Engineer: The target is the flagellar export chaperone FliS from Nocardioides, and the binder is an antibody Fv.
Target sequence: MTSMQSNARSAYTQNAVGTASPSTLLVMLFDRLVLDCERGLRATMARDNLEANKQYVHAQSIVSHLQGSLDPEGWSGGRELMALYAYLQRRLIQANVRHDVKVGREVVALTRHLRDTWKRAAQLVDQGAS
Starting heavy-chain and light-chain sequences: VH: EVQLQQSGPELVKPGASVKMSCKASGYDFTDYNMHWVKQKPGQGLEWIGYIDPEDGETKYNEKFKGKATLTSDKSSSTAYMELSSLTSEDSAVYYCARLEDDSYWGQGTLVTVSA VL: DIVMTQSPATLSVTPGDRVSLSCRASQSILGLIHWYRQKSHESPRLLIKYMSTLVSGIPSRFSGSGSGSDFTLSINSVEPEDVGVYYCQNVFLHSYTFGSGTKLEIK

Co-folded model of the target and the binder:
């Protein structure tokens, strides 16, 4: 677990922004991605297509950023992670354009898993640095 | 309450086909994929595939392509699986299951292929 | 398709033992794995989803961990009700293949 999480952090190191550490910025992106997907799903259930579209399109931009920042050859799971991001893009589009609640639940579950994995990795790094 | 009610047991001859059903209740049928799983007596679980009842899209385990055909009928909330060109290796219990979020399983349909 | 290999095939234990059940995927699946238990004459029951998330109603003595392609289901203190066959399930990219199973028995 720790080595996989550390390796994934290395794969994203070229995206440094402001005063936050690279691992903190990555977790912030995943936190927002989860929130977008949750809001998109909630909006779809409420039949608020404009709000759902807003949230899912923003989620897509985050996934595009993650794809662009990932070196898929940078660690042993990198190619699989790139494939997962490509899959998420397709499912976000389907959740949005088809107003599909089951696809929305899937993207929430997948993005929560990704966030939880990298949040643990960031906490271990921060605890080690303090 | 989510329930998956499967059709009764089948005794069939080699080379024939069989079609079994899985009727869903207690939830919106098109909100979840329907999975099918094989279990030979005393053996493990083998995932066959799923169907998306919303649009009829399917995904199959490569092992079962050409063997299993999945369909569904939204109006009756019923999923179907047809097994073709039956052999003794197809003798098993076949489950339908809803596997997203929590798992819900039908009671199974026993298929016995006998010469 | 991704092959899930479980070991051991059978594990005989005494109540109170700590046990670990192993599952290996044929490629990295990024922790996208579920764990089920099937008791005799019952349908499988989901225990753990997405590697480490305990399903509501499942006792806290169950836990899951792993990395890349190697995963473990742990039972901190086995109880007699835990007998059954345990299956891991790959859920990476709309694949849902099961492992071969580990039978847990009480001595």
């Amino acid at each position: 677990m720790t080595s996989m999480q550390s390796n994934a952090r290395s794969a994203y190191t070229q995206n440094a922004v402001g005063t936050a550490s690279p691992s903190t910025l990555l977790v912030m992106l995943f936190d927002r991605l989860v929130l977008d997907c949750e809001r998109g799903l909630r909006a779809t259930m409420a039949r608020d297509n404009l709000e759902a579209n807003k949230q899912y399109v923003h989620a897509q931009s985050i996934v595009s950023h993650l794809q662009g920042s990932l070196d898929p050859e940078g660690w042993s799971g990198g190619r699989e992670l790139m494939a997962l991001y490509a899959y998420l893009q397709r499912r976000l589009i389907q959740a949005n354009v088809r107003h599909d609640v089951k696809v929305g639940r899937e993207v929430v579950a997948l993005t929560r898993h990704l966030r939880d994995t990298w949040k643990r990795a960031a906490q271990l790094v921060d605890q080690g640095a303090s | 309450e989510v329930q998956l009610q499967q059709s009764g047991p089948e005794l069939v001859k080699p080379g024939a086909s069989v079609k079994m059903s899985c009727k869903a209740s207690g939830y919106d049928f098109t909100d979840y994929n329907m999975h099918w799983v094989k279990q030979k007596p005393g053996q493990g679980l083998e995932w066959i595939g799923y169907i998306d009842p919303e649009d009829g899209e399917t995904k199959y385990n490569e092992k079962f392509k050409g063997k299993a055909t999945l369909t569904s009928d939204k109006s009756s909330s019923t999923a179907y699986m047809e097994l073709s060109s039956l052999t003794s290796e197809d003798s098993a219990v076949y489950y339908c299951a809803r596997l997203e979020d929590d798992s819900y399983w039908g009671q199974g349909t026993l298929v016995t292929v006998s010469a | 398709d991704i092959v899930m290999t479980q070991s051991p095939a059978t594990l005989s234990v005494t109540p109170g033992d700590r046990v670990s059940l192993s599952c290996r995927a044929s490629q990295s699946i990024l922790g996208l794995i579920h764990w089920y238990r099937q008791k005799s004459h019952e349908s499988p029951r989901l225990l753990i989803k997405y590697m480490s998330t305990l399903v509501s109603g499942i006792p806290s003595r169950f836990s899951g961990s792993g990395s890349g392609s190697d995963f473990t289901l742990s039972i901190n203190s086995v109880e007699p009700e835990d007998v059954g066959v345990y299956y891991c399930q790959n859920v990476f990219l709309h694949s849902y293949t099961f492992g071969s199973g580990t039978k847990l028995e009480i001595k």

Analyst: Every structure and binding outcome discussed here is computed, not measured, and would need an experiment to confirm it.

Engineer: The first step has two replacements: heavy-chain tyrosine 32 to tryptophan, in the first heavy-chain CDR loop, and light-chain serine 28 to glycine, in the first light-chain CDR loop. Numbering is sequential along each chain. What does the pair do?

Analyst: It is favored by the calculation over the start and becomes the running best. Heavy-chain Tyr32 packs against target Arg105, and Trp32 does too, perhaps with more aromatic surface. Light-chain Ser28 rests on target Glu80, while Gly28 hardly reaches it. The two effects can't be separated.

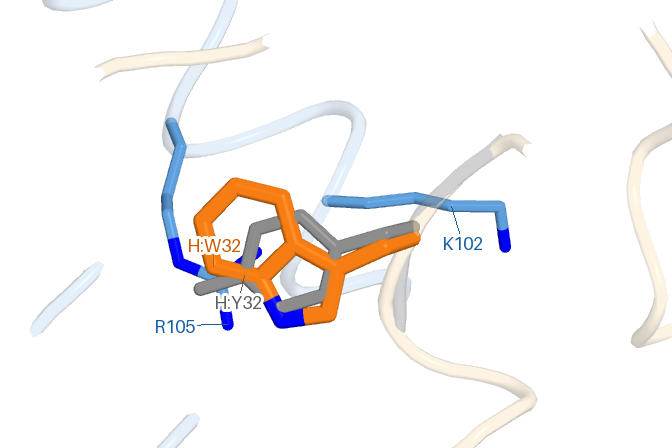
Close-up of heavy-chain tyrosine 32 to tryptophan, with target Lys102 and Arg105; the old side chain is gray, the new one orange and the target's residues blue. In every panel, a dashed line is a polar contact in that particular model; some don't hold up in repeat predictions, and the text doesn't count them.

Engineer: Next, heavy-chain tryptophan 32 to phenylalanine, with light-chain serine 52 to tyrosine in the second light-chain CDR loop?

Analyst: About as likely to bind, by the model, so the running best stays. Phe32 still packs on target Arg105, which may be why little is lost. Light-chain Ser52 has only a marginal contact with target Arg120. Tyr52 packs against it, with no visible gain in the prediction.

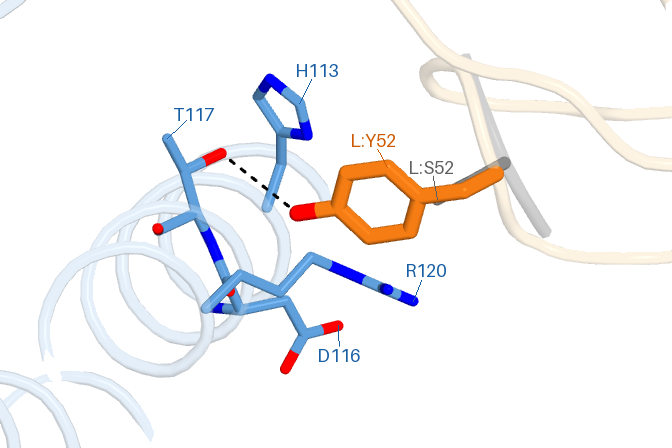
Close-up of light-chain serine 52 to tyrosine, with target His113, Asp116, Thr117 and Arg120.

Engineer: Now heavy-chain aspartate 52 to glycine, in the second heavy-chain CDR loop, and light-chain tyrosine 50 to threonine, in the second light-chain loop?

Analyst: The calculation sees no real difference, and neither replacement is kept. Heavy-chain Asp52 forms a salt bridge with target Lys102, though it also sits near the like-charged Asp100. Gly52 loses that bridge, but heavy-chain Asp55 picks one up with Lys102, which may compensate. Light-chain Tyr50 packs on target Ala109 and His113; Thr50 keeps only His113.

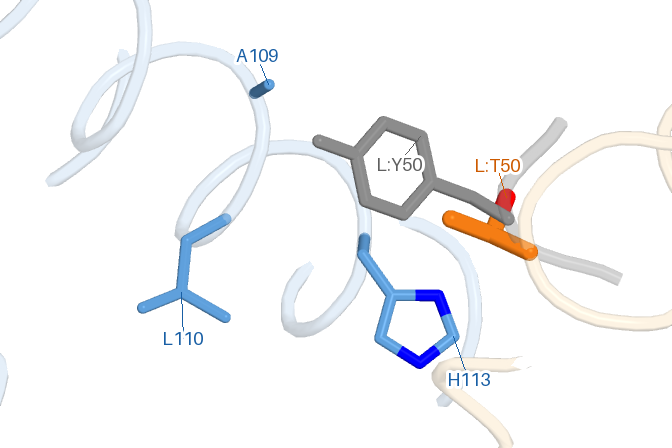
Close-up of light-chain tyrosine 50 to threonine, with target Ala109, Leu110 and His113.

Engineer: A single replacement this time: heavy-chain glutamate 54 to lysine, also in the second heavy-chain loop.

Analyst: This one is more likely to bind, by the model, and is the new running best. Glu54 has little contact with target Lys102. The Lys54 side chain hydrogen-bonds to the backbone of target Arg98 and His99. Swapping a negative charge for a positive one looks odd beside Arg98 and Lys102, but the new hydrogen bonds may outweigh that.

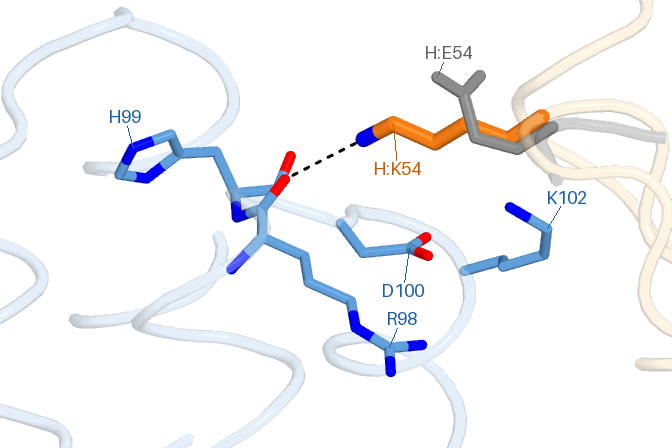
Close-up of heavy-chain glutamate 54 to lysine, with target Arg98, His99, Asp100 and Lys102.

Engineer: What about heavy-chain tryptophan 32 to aspartate, together with light-chain tyrosine 50 to threonine?

Analyst: Disfavored by the calculation, so both are dropped. Trp32 packs on target Arg105, whereas Asp32 makes only a slight contact with Lys102. Heavy-chain Asp31 also loses its packing on target Val101. Losing the large aromatic side chain may matter more than adding a charge of the right sign. Thr50 again keeps His113 but not Ala109, and its share is unknown.

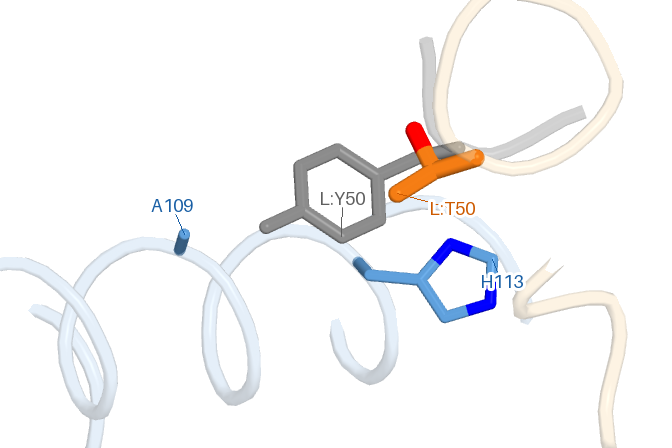
Close-up of light-chain tyrosine 50 to threonine, with target Ala109 and His113.

Engineer: And heavy-chain aspartate 31 to tyrosine, in the first heavy-chain loop, with light-chain tyrosine 50 to glutamate?

Analyst: Far less likely to bind, by the model; the running best is unchanged. Tyr31 keeps the backbone hydrogen bond to target Arg105 but not the packing on Val101. Glu50 hydrogen-bonds to target His113 and gives up Ala109. Nearby, light-chain Leu30 leaves Glu80, Leu81 and Leu84 for Leu114, and Phe92 gains Leu84 and Leu110. That disturbed packing may be part of the cost, whichever replacement causes it.

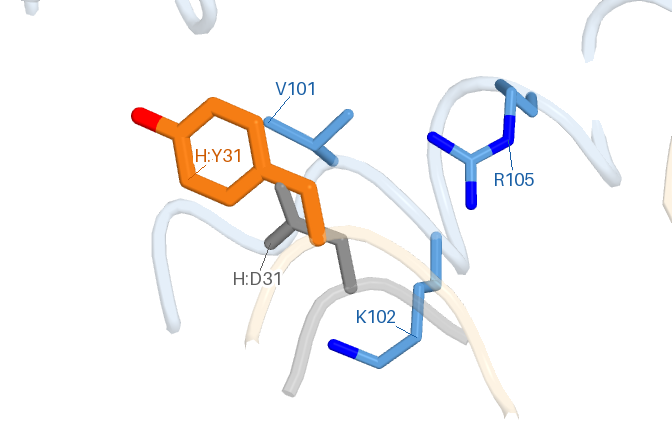
Close-up of heavy-chain aspartate 31 to tyrosine, with target Val101, Lys102 and Arg105.

Engineer: Then two light-chain replacements: glycine 28 back to serine, and tyrosine 50 to asparagine.

Analyst: The pair is disfavored by the calculation and isn't carried forward. Ser28 recovers its packing on target Glu80. Asn50 stays on His113 but loses Ala109, and heavy-chain Lys54 drops its hydrogen bond to the His99 backbone. Thr50 lost Ala109 too in a step that came out level, so the contacts don't settle the reason.

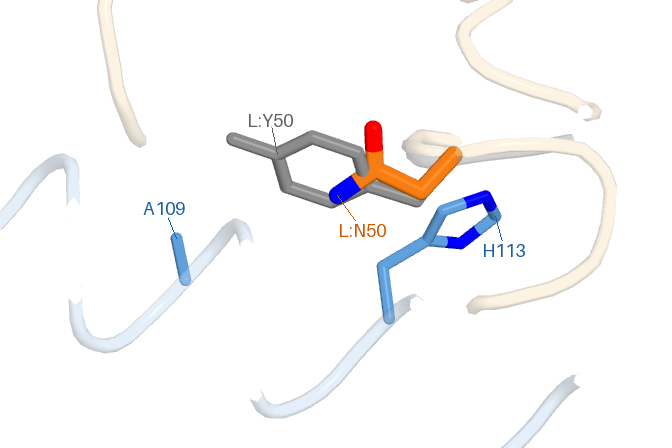
Close-up of light-chain tyrosine 50 to asparagine, with target Ala109 and His113.

Engineer: Back to the heavy chain: tryptophan 32 to tyrosine and lysine 54 to glycine?

Analyst: Less likely to bind, by the model, so Trp32 and Lys54 remain. Tyr32 still packs on target Arg105. Gly54 has no side chain to hydrogen-bond with the backbone of Arg98 and His99, a plausible part of the loss. The backbone hydrogen bond from heavy-chain Asp31 to Arg105 goes as well.

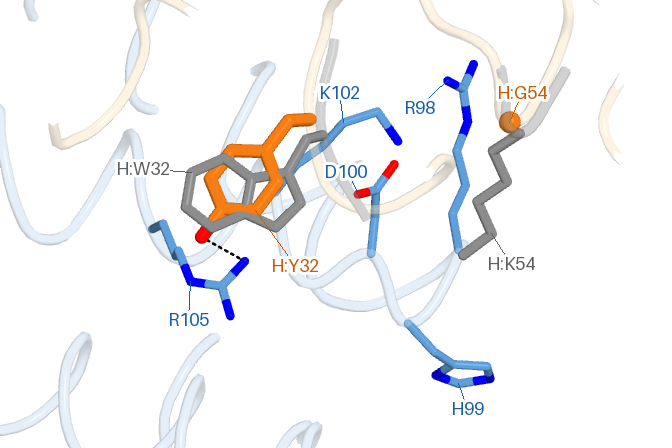
Close-up of heavy-chain tyrosine 32 and glycine 54 replacing tryptophan and lysine, with target Arg98, His99, Asp100, Lys102 and Arg105.

Engineer: Light-chain leucine 30 to valine, alone, in the first light-chain loop?

Analyst: No meaningful change in the calculation, and leucine stays. Val30 keeps the packing on target Glu80, Leu81 and Leu84 and the backbone hydrogen bond to His113; being nonpolar too, it probably suits the same patch. Heavy-chain Lys54 loses its hydrogen bonds here without a drop in predicted binding, so those bonds may not fully explain lysine's benefit.

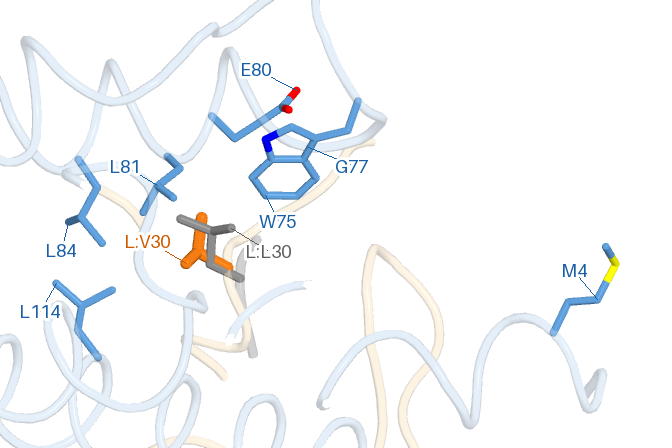
Close-up of light-chain leucine 30 to valine, with target Met4, Trp75, Gly77, Glu80, Leu81, Leu84 and Leu114.

Engineer: Suppose light-chain glutamine 27 and leucine 30 both become lysine.

Analyst: That is strongly disfavored by the calculation, and the running best stands. Gln27 barely meets target Glu80, while Leu30 packs on Glu80, Leu81 and Leu84. The model can't place either lysine reliably, so there are no new contacts to read. A charged side chain probably suits Leu81 and Leu84 poorly, even with Glu80 nearby.

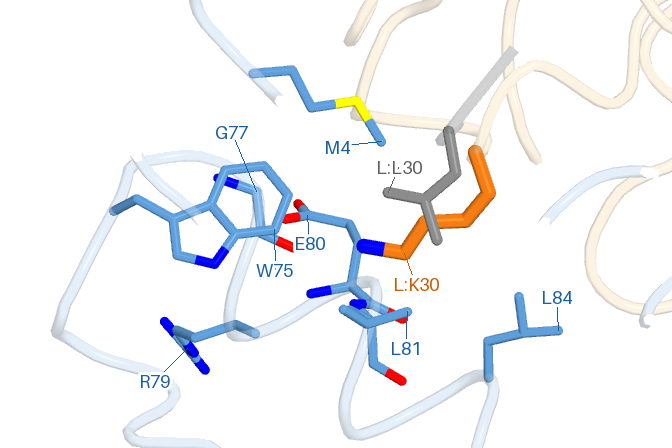
Close-up of light-chain leucine 30 to lysine, the variant laid onto the earlier design's pose, with target Met4, Trp75, Gly77, Arg79, Glu80, Leu81 and Leu84.

Engineer: Two glycines next: heavy-chain aspartate 55 to glycine in the second heavy-chain loop, and light-chain serine 52 to glycine.

Analyst: Roughly level with the running best, by the model, so nothing is carried forward. Gly55 loses the salt bridge from Asp55 to target Arg98, and Gly52 loses a faint contact with Arg120. The salt bridge may contribute little overall, though a paired step can't prove it.

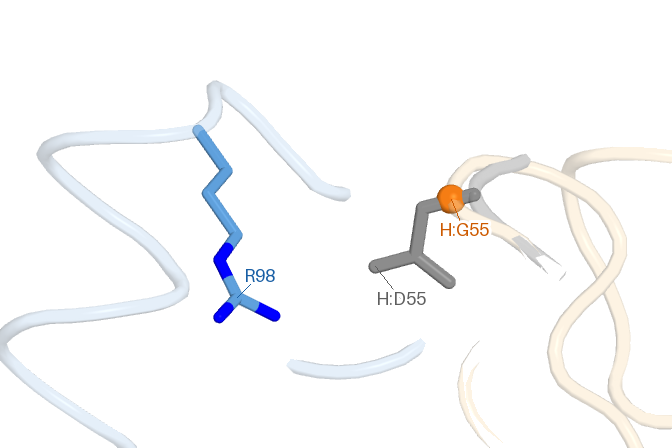
Close-up of heavy-chain aspartate 55 to glycine, with target Arg98.

Engineer: How about heavy-chain aspartate 52 to asparagine with light-chain leucine 32 to methionine, in the first light-chain loop?

Analyst: Far less likely to bind, by the model, and both are set aside. Asp52 has its salt bridge with target Lys102, and Leu32 packs on Leu84, Leu110 and His113. Neither new side chain is placed with confidence. Gly52 also removed the charge in a level step, so charge loss alone is a weak explanation; the cause stays open.

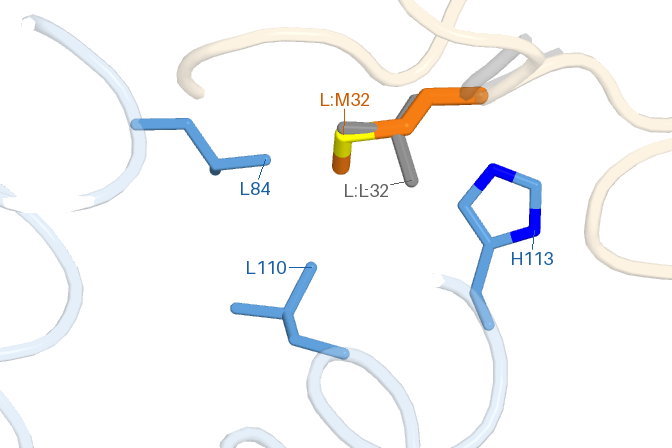
Close-up of light-chain leucine 32 to methionine, with target Leu84, Leu110 and His113.

Engineer: Light-chain leucine 30 to phenylalanine, and leucine 93 to glutamine in the third light-chain loop?

Analyst: The calculation disfavors this pair by a wide margin, so both leucines stay. Phe30 keeps Leu30's contacts and adds target Met4. Gln93 loses steady contact with Leu84 and Tyr87, perhaps because a polar side chain suits that patch less. On the heavy chain, Asp31 loses Val101 and Lys54 its backbone hydrogen bonds.

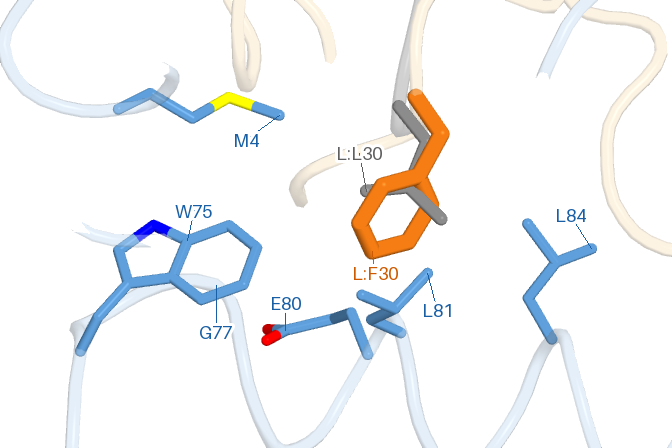
Close-up of light-chain leucine 30 to phenylalanine, with target Met4, Trp75, Gly77, Glu80, Leu81 and Leu84.

Engineer: Next, heavy-chain asparagine 33 to tyrosine, in the first heavy-chain loop, and light-chain histidine 94 to glutamine, in the third light-chain loop.

Analyst: Favored by the calculation, and together they form the new running best. Asn33 packs on target Lys102; Tyr33 does too and adds a hydrogen bond to Arg91, helped perhaps by being both larger and polar. Gln94 still packs on target Tyr87 but loses His94's hydrogen bond to it. The gain belongs to the pair.

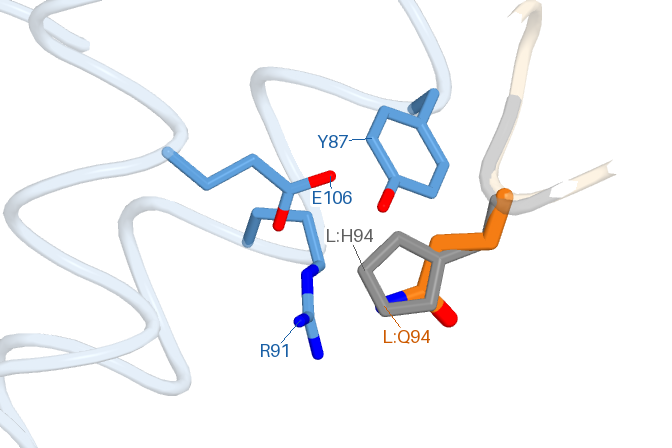
Close-up of light-chain histidine 94 to glutamine, with target Tyr87, Arg91 and Glu106.

Engineer: From there, heavy-chain glutamate 57 to serine, in the second heavy-chain loop, plus light-chain leucine 30 to isoleucine?

Analyst: Much the same predicted binding, so neither is adopted. Ser57 gives up Glu57's salt bridge with target Arg98. Ile30, similar in size and also nonpolar, keeps all of Leu30's contacts, and light-chain Gly31 gains a backbone hydrogen bond to His113. Either the salt bridge matters little or something offsets its loss.

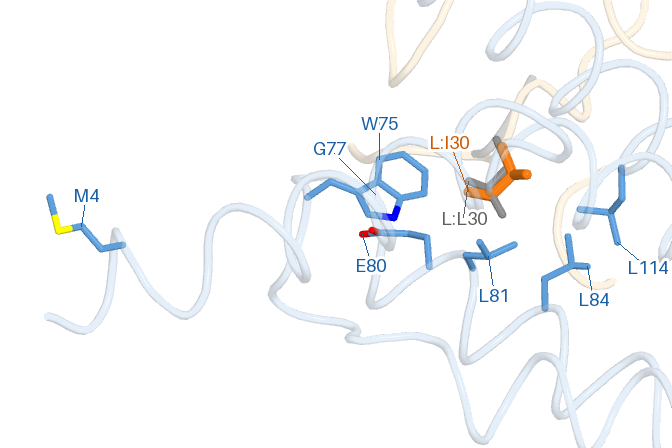
Close-up of light-chain leucine 30 to isoleucine, with target Met4, Trp75, Gly77, Glu80, Leu81, Leu84 and Leu114.

Engineer: And two positive charges: heavy-chain aspartate 31 to lysine, with light-chain phenylalanine 92 to arginine in the third light-chain loop?

Analyst: Much less likely to bind, by the model; the running best holds. Lys31 keeps the backbone hydrogen bond to target Arg105 but loses Val101, and its charge may be unwelcome near Lys102 and Arg105. Arg92 trades Phe92's packing on Glu80 for a hydrogen bond to that residue's backbone. Light-chain Leu93 also loses Leu84.

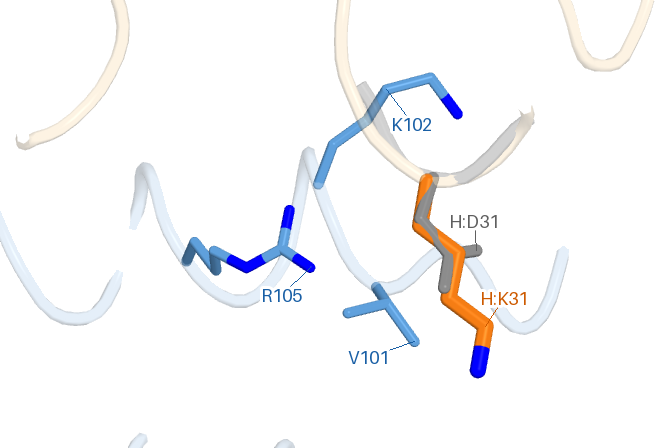
Close-up of heavy-chain aspartate 31 to lysine, with target Val101, Lys102 and Arg105.

Engineer: Light-chain leucine 93 to phenylalanine, by itself?

Analyst: Disfavored by the calculation, and here the replacement is isolated. Phe93 keeps target Leu84 and Tyr87 and even adds Ala83, while light-chain Gln94 gains a hydrogen bond to Tyr87. Yet light-chain Leu32 loses its packing on Leu84. The bulkier ring may disturb its neighbors.

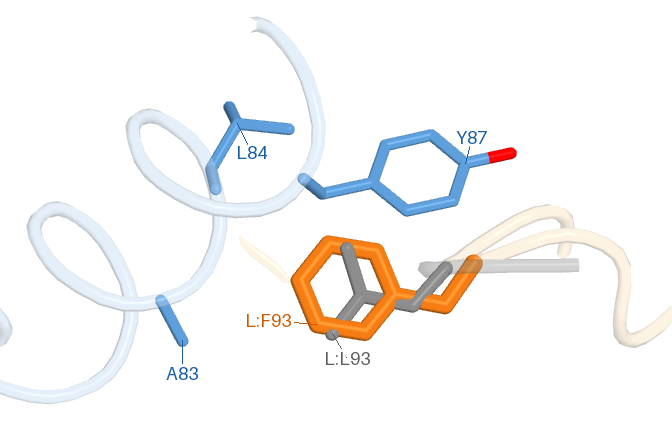
Close-up of light-chain leucine 93 to phenylalanine, with target Ala83, Leu84 and Tyr87.

Engineer: So which design finishes as the overall best?

Analyst: The one with heavy-chain Trp32, Tyr33 and Lys54 and light-chain Gly28 and Gln94. The calculation favors it over the start by a large margin.
Final heavy-chain and light-chain sequences: VH: EVQLQQSGPELVKPGASVKMSCKASGYDFTDWYMHWVKQKPGQGLEWIGYIDPKDGETKYNEKFKGKATLTSDKSSSTAYMELSSLTSEDSAVYYCARLEDDSYWGQGTLVTVSA VL: DIVMTQSPATLSVTPGDRVSLSCRASQGILGLIHWYRQKSHESPRLLIKYMSTLVSGIPSRFSGSGSGSDFTLSINSVEPEDVGVYYCQNVFLQSYTFGSGTKLEIK

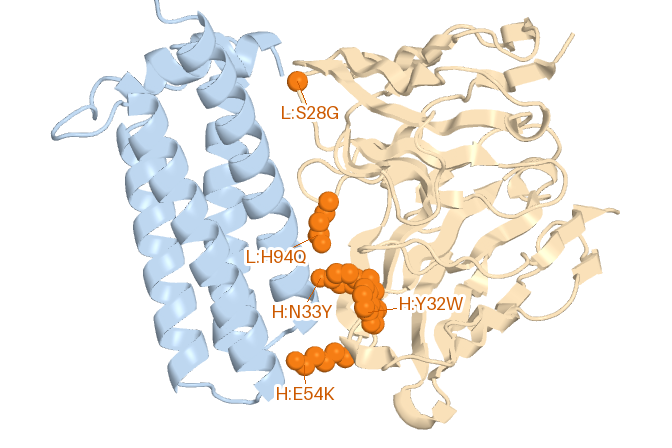
The whole final complex, target pale blue and binder pale orange, with the side chains that differ from the start as orange spheres.

Engineer: What does this target want from a binder?

Analyst: The predictions favor two kinds of surface. The heavy chain faces a positively charged stretch, target Arg91 to Arg105. There they favor an aromatic side chain at 32, tyrosine at 33 (seen only in a pair), and lysine at 54, the one gain isolated to a single replacement. Asp31 is best left alone, since both steps that changed it fared far worse, though each had a partner. Asp52 is less clear: glycine came out level and asparagine far worse, both in pairs. The salt bridges of Asp55 and Glu57 to Arg98 look dispensable.

The light chain covers a more nonpolar patch around target Leu81, Leu84, Tyr87, Ala109 and Leu110. Position 30 accepts leucine, valine or isoleucine. Position 93 favors leucine over the larger phenylalanine, and probably over polar glutamine. Leu32, Tyr50 and Phe92 are safest kept, though only paired steps tested them. What to avoid, on this evidence, is charge at light-chain 30, 50 or 92, and the assumption that more contacts mean stronger predicted binding: Phe93 gained a contact and still fared worse.